# A nanobody against a Bacteroidaceae DUF4907 protein

The starting design is a 122-residue nanobody that lays its CDR3 along a strand of the target, a DUF4907 domain-containing protein from Bacteroidaceae. Every structure and outcome here reflects a prediction model's reading of the interface, and none is a laboratory measurement.

Target sequence: MKQTHQASTGILLLMSLCLCFCTGRKMQDRQQLFTCSPFPTAQGYGYVILQGSDTLIYQPFIPAIGGRRTFPTETQAKNTGQLVVQKLSEGKSPTLTREEVQNCLNKNSH

Starting nanobody: QVQLQESGGGSVQAGGSLKLSCAASGRTISKDTIGWFRQAPGQDREFVATIRSRGTTFYADSVKGRFTISRDNAKNTGYLQMNSLKPEDTAVYYCAAWDGPFGVDPGNFDYWGQGTQVTVSS

Predicted structure:
Amino acid sequence: MKQTHQASTGILLLMSLCLCFCTGRKMQDRQQLFTCSPFPTAQGYGYVILQGSDTLIYQPFIPAIGGRRTFPTETQAKNTGQLVVQKLSEGKSPTLTREEVQNCLNKNSH
Amino acid sequence: QVQLQESGGGSVQAGGSLKLSCAASGRTISKDTIGWFRQAPGQDREFVATIRSRGTTFYADSVKGRFTISRDNAKNTGYLQMNSLKPEDTAVYYCAAWDGPFGVDPGNFDYWGQGTQVTVSS
């Protein structure tokens, strides 16, 4: 098993493994998983949302703010797409408000 | 040349219904994603609904349960059935199409109609 992972996340997962494999709060696996993959564009980054192997949403530009401006960083694209994944998993519309997008852009560097 | 032509707009009382059509010419849109957007005065163009070529749909939260997007590929036409209309649904409604997966941002769509006015009075 060789997976690159963030040190803080890896440490937390190891400690959790000692306590309990599941807390009984994990989501029911009642719907197909949505995932976010950031991708490079000519001028920055975008994201795709997948459902299984199906490309569900293709978003090469920052949504909601007008124009065709791309995300400056891969992390910003991934953070924004993860909010879309969260909404889809909750059965909500995959659209984002201008405020939600701005919050995702202001969250940085993880 | 590719044209999308909306029809079915007009004025209606709150609680009423309208059905918009988006007829395409110059391109077969059966493989396209169709989107409906709307723009009220002084506001940005807003996503309303989208349908993929294979029939899967998404809706804005504000219209879910009241609006239904559909398509008839044999007629090269998309539709938006709007029920339980509210004054806040008043806008110019635009049809759009492109040959990609879902797009919920106007910038993703290559082809646009000229828009049709929907006015909902209280």

Numbering runs sequentially along each chain, without an antibody scheme. CDR3 pairs backbone to backbone with target L56 and Y58 and reaches the loop holding target P63, A64 and R68. CDR2 meets target D54 and a hydrophobic patch formed by L56, I57, L88 and P94. The framework rests against target residues G91 to T95 and forms a salt bridge with target R98. All mutations below are in the nanobody.

## CDR3 and the target strand

The first variant combines F102L and N108E. F102 makes the backbone pairing and lies against target L56 and I57, while N108 hydrogen-bonds to the backbone of target Y58. The variant ranks lower than the start. The model cannot place it reliably, so there are no contacts to say which mutation is responsible.

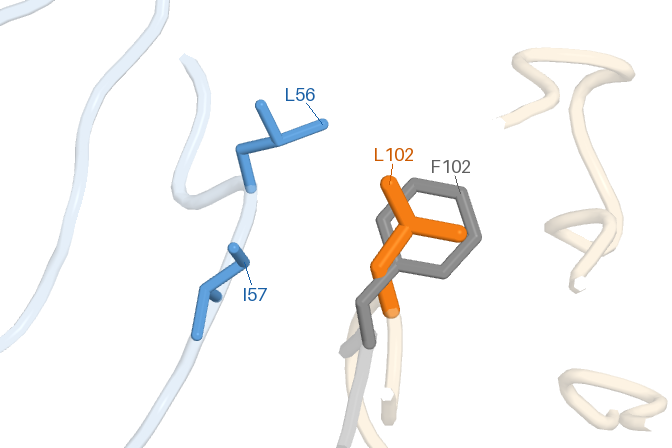
F102L beside target L56 and I57, with the old side chain in gray, the new one in orange and target residues in blue. Here and below, any dashes link polar atoms that lie close in one sampled model; some don't hold up in repeat predictions, and the text doesn't count them.

Next come F58P and P101L. In CDR2, F58 covers the target's hydrophobic patch, and in CDR3, P101 rests on target T55 and Y58. The pair is predicted to be harmful, again with no dependable binding mode. Adding or removing a proline changes what a backbone can do, so either mutation might disturb its loop.

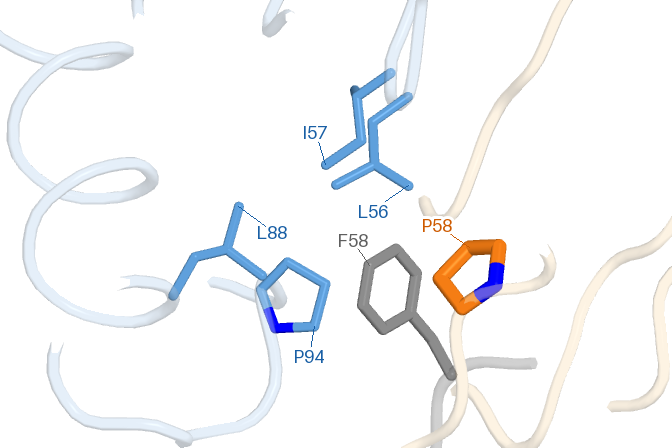
F58P with target L56, I57, L88 and P94.

W98F and N108T change two residues that meet target Y58, W98 through its ring and N108 through a hydrogen bond to the backbone. This variant is more likely to bind, by the model, and becomes the best design so far. F98 and T108 keep the same contacts. A smaller ring or a shorter polar group may fit more neatly, but their contributions cannot be separated.

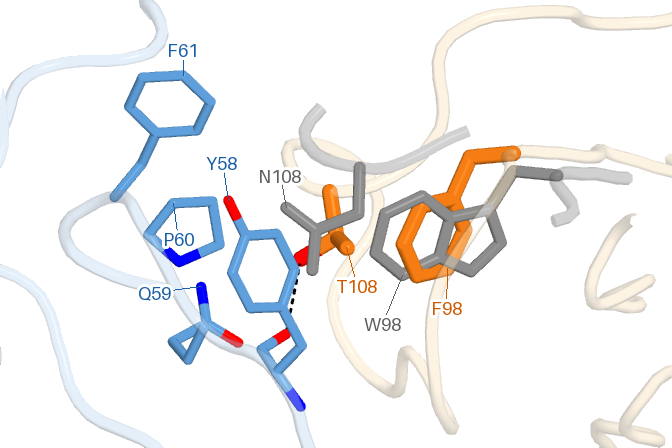
N108T and W98F near target Y58, Q59, P60 and F61.

On that background, F102L is tried alone, replacing the ring that lies against target L56 and I57. It ranks far higher and is carried forward. L102 keeps those contacts and the backbone pairing, and T108 now nestles against target Y58 and P60. The smaller leucine probably lets CDR3 settle more closely. This casts suspicion on N108E in the first variant, although the background also differs.

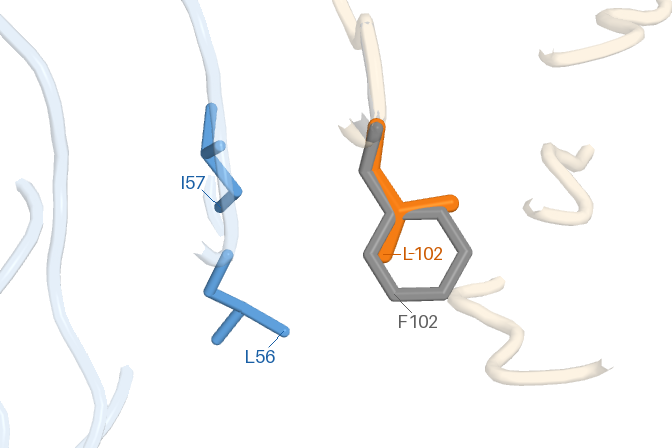
F102L next to target L56 and I57.

## CDR1 and the length of CDR3

K31R alters a CDR1 residue with no lasting hold on the target, and F109Y alters one whose backbone hydrogen-bonds to target R68. Together they are predicted to be harmless but no help, and are not kept. R31 stays out of the interface and Y109 keeps the bond, as expected for a contact made by the main chain.

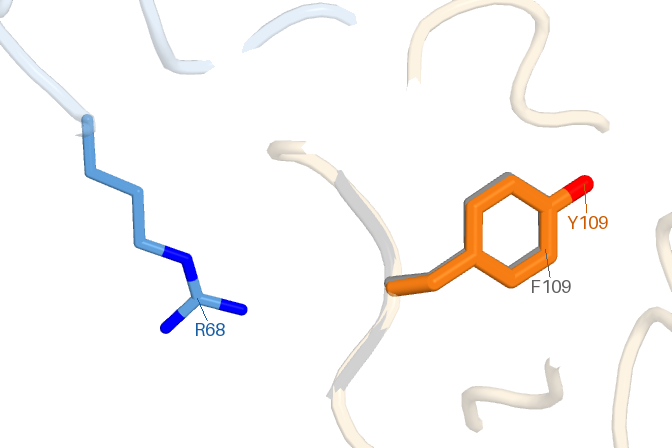
F109Y with target R68.

V104M lengthens a side chain that sits against target P94 and T95. The model finds this much less likely to bind. M104 touches target I57 and P94 instead, while D105 loses its bond to target A64, T108 its contact with P60, and F109 its bond to R68. The longer side chain seems to push the rest of the loop out of position.

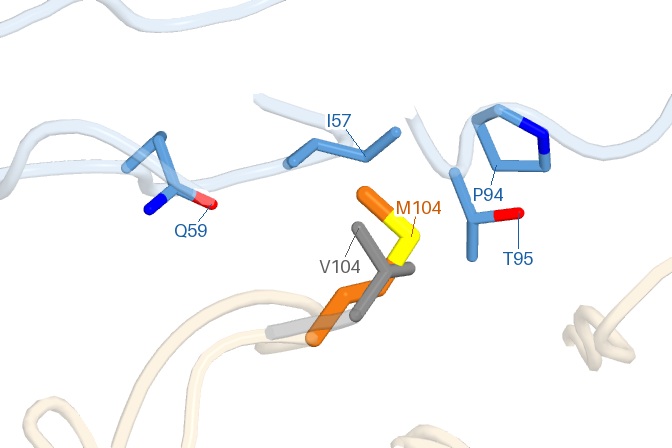
V104M among target I57, Q59, P94 and T95.

P101L, now by itself, replaces the proline resting on target T55 and Y58. It is computed to be strongly unfavorable. Leucine touches the same residues, and nanobody T56 gains a contact with target L56, but T108 leaves target P60. These shifts hardly explain so large a drop; proline may be holding the backbone in shape for the pairing next door.

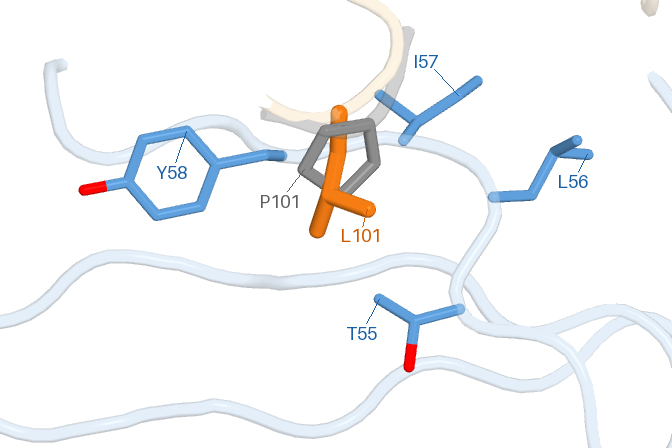
P101L along target T55, L56, I57 and Y58.

L102M changes the side chain that meets target L56 and I57, and it ranks lower. Methionine retains the backbone pairing and the contact with L56 but loses I57. Leucine's compact, branched shape appears to suit this spot better than either a flexible chain or an aromatic ring.

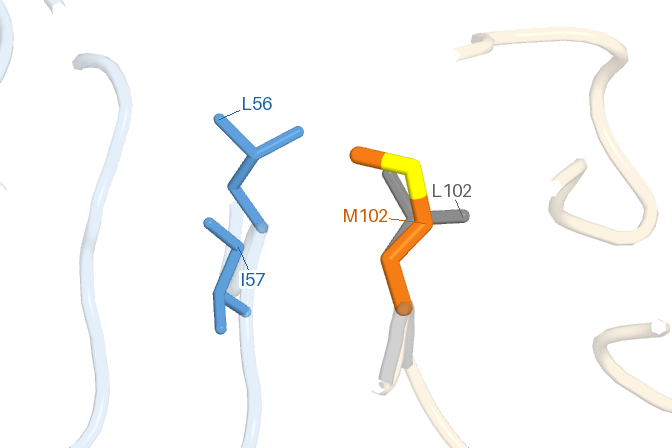
L102M beside target L56 and I57.

## CDR2 and the flanks of CDR3

F58L shrinks the residue covering the hydrophobic patch, and T108V removes the hydroxyl from the one against target Y58 and P60. The ranking is about the same, so the best design so far stays. L58 reaches only target I57, and V108 merely grazes its surroundings. R52 also loses its salt bridge to target D54, and L102 its contact with I57. Either these contacts matter little or something offsets their loss.

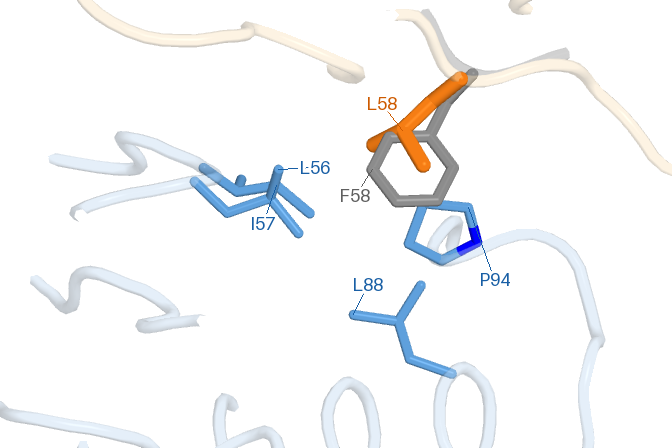
F58L facing target L56, I57, L88 and P94.

Another variant pairs R54K, at a salt bridge to target D54, with F58W on the hydrophobic patch. It ranks far lower. K54 loses its hold on the target, W58 touches only L88 and P94, and framework K64 loses its bond to target G91. Tryptophan may be too bulky to sit near the strand, though the lysine could share the blame.

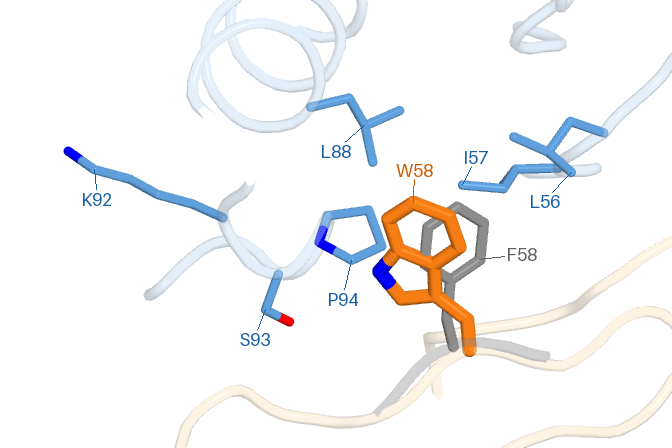
F58W with target L56, I57, L88, K92, S93 and P94.

L102G strips away the side chain against target L56 and I57, while T108D puts a charge beside target Y58 and P60. The combination is computed to be unfavorable. G102 only brushes the strand and no longer pairs with it, and D108 bonds to target Q59. New hydrogen bonds from R52 to target L56 and from P101 to target Y58 apparently cannot make up the difference.

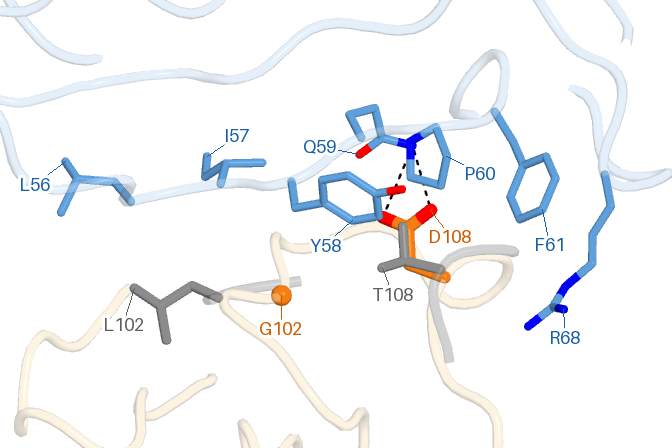
T108D and L102G along target L56 to F61, with R68 also shown.

R52L and D105N both alter charged residues. R52 binds target D54 and the backbone of T55, while D105 touches target P63 and bonds to the backbone of A64. The pair is predicted to be very harmful, and no reliable complex emerges. Lost polar anchors are a plausible cause, but neither mutation is tested alone.

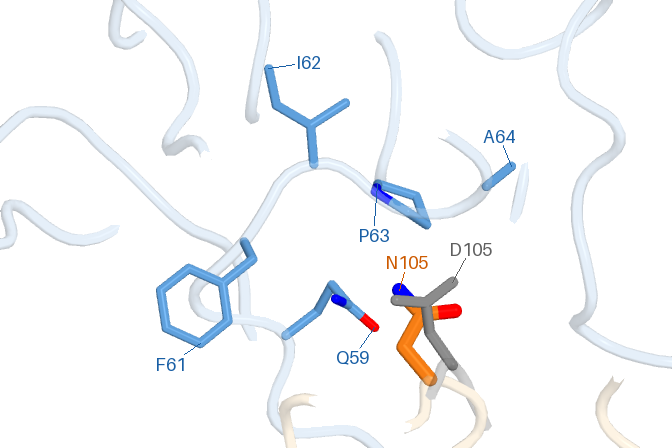
D105N near target Q59, F61, I62, P63 and A64.

F58L returns on the hydrophobic patch, this time with G107S, at a glycine whose backbone bonds to target R68. This variant ranks higher and becomes the best design so far. S107 keeps that bond, adds one to target Q59 and touches F61. L58 again reaches only I57, L102 loses I57, and both CDR2 salt bridges to target D54 disappear. The serine's new contacts are a tempting explanation, but no variant isolates them.

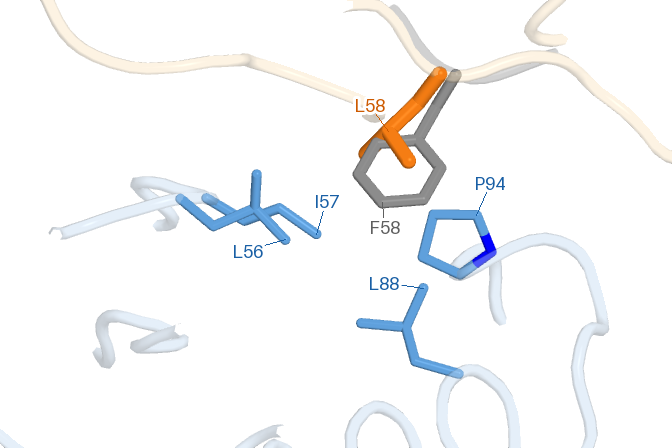
F58L over target L56, I57, L88 and P94.

## Around target Y58, Q59 and the adjoining loop

G103A adds a methyl group where glycine just skims target Y58. It comes with T108N, at a residue that now hydrogen-bonds to the Y58 backbone. The result is less likely to bind, by the model. A103 gains nothing, and N108 keeps the bond and adds one to target Q59, which S107 loses. V104 also shifts from target I57 to T95. Positions 107 and 108 may be competing for the same glutamine.

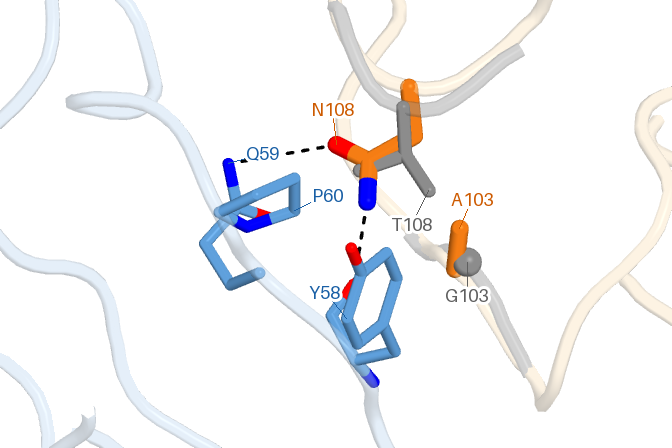
T108N and G103A around target Y58, Q59 and P60.

T108D alone replaces the threonine bonded to the backbone of target Y58, and it is predicted to be harmful. D108 bonds to target Q59 instead. A charged carboxylate cannot donate a hydrogen bond and is costly to bury, which may make it a poor fit so close to the strand.

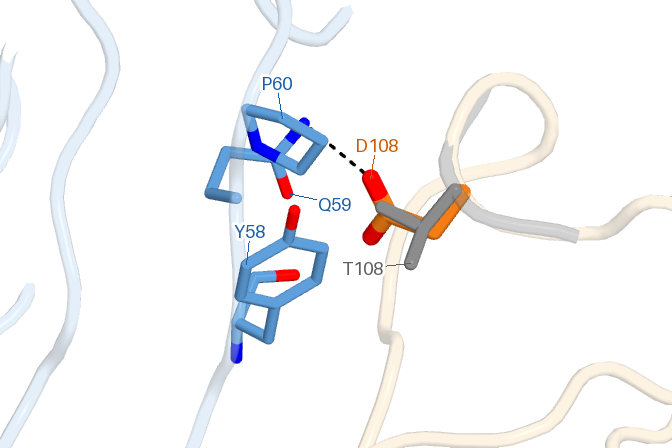
T108D beside target Y58, Q59 and P60.

Y59T changes a CDR2 residue in light contact with target S93 and P94, and G103M enlarges the glycine near target Y58. This variant ranks far lower. T59 makes no lasting contact, while M103 presses on target Y58 and R52 regains its salt bridge. However, S107 loses target Q59 and F61, and T108 loses its hydrogen bond. Methionine may wedge the loop away, although Y59T could contribute.

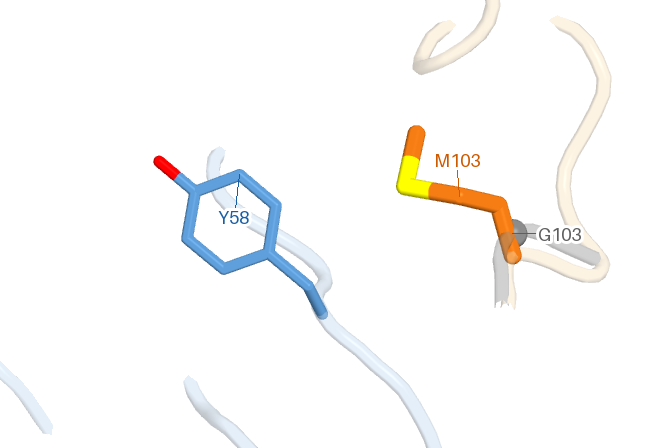
G103M next to target Y58.

R52H replaces the arginine bonded to the backbone of target T55, and D105W replaces the aspartate at target P63 and A64. Together they are computed to be highly unfavorable. H52 falls out of contact, while W105 spreads over target Q59, P63, A64, T95 and L96. L102 regains target I57, but V104 loses it, and S107 and T108 lose their bonds to Q59 and Y58. The broader contact seems to come at the expense of the loop's fit.

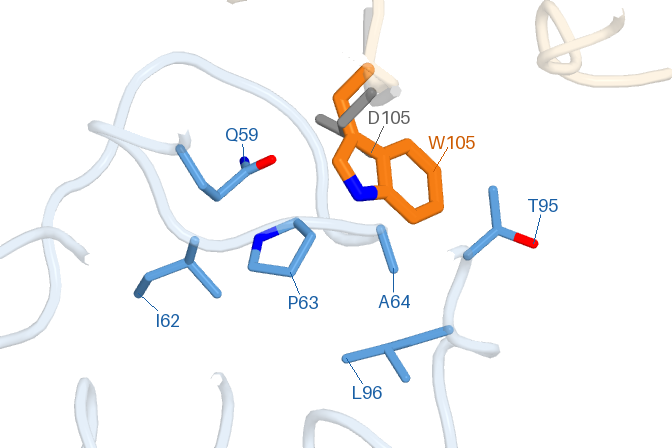
D105W among target Q59, I62, P63, A64, T95 and L96.

## What this target wants from a binder

The best design overall carries F58L, W98F, F102L, G107S and T108 in place of N108. It ranks far higher than the start, and its interface is predicted with confidence.

Final nanobody: QVQLQESGGGSVQAGGSLKLSCAASGRTISKDTIGWFRQAPGQDREFVATIRSRGTTLYADSVKGRFTISRDNAKNTGYLQMNSLKPEDTAVYYCAAFDGPLGVDPSTFDYWGQGTQVTVSS

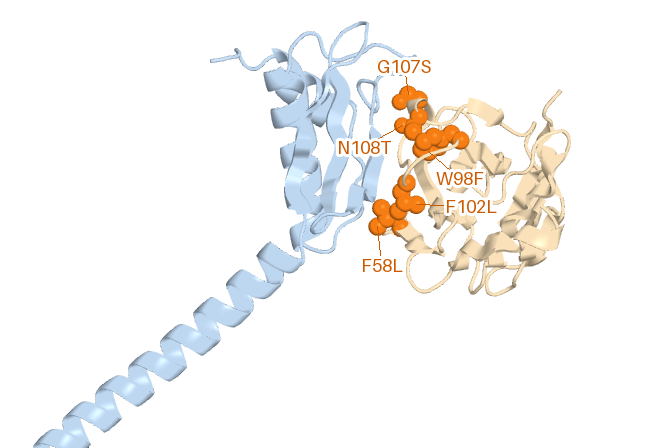
The final complex, with the target in pale blue, the nanobody in pale orange and side chains that differ from the start as orange spheres.

The predictions favor a CDR3 that pairs closely with the target strand at L56 and Y58. The clearest preferences in the nanobody are proline at 101, leucine at 102 and a compact valine at 104. Position 108 does well with a small, uncharged residue such as threonine. Phenylalanine at 98, leucine at 58, glycine at 103 and a serine at 107 that reaches target Q59 and F61 all belong to the best design, though their support comes from paired mutations.

R52 and D105, which bond to the target backbone, are worth keeping on similar evidence. Framework D44, F47, D61 and K64 hold the stretch from target G91 to R98, and D110 forms a salt bridge with target R68, but none of these is varied. Salt bridges to target D54 appear dispensable.

The predictions argue against a negative charge at 108, against losing the proline at 101 and against methionine at 102 or 104. Less certainly, they also argue against extra bulk at 58, 103 or 105. On this target, added contacts tend to be a poor trade when they disturb how the rest of CDR3 lies along the strand.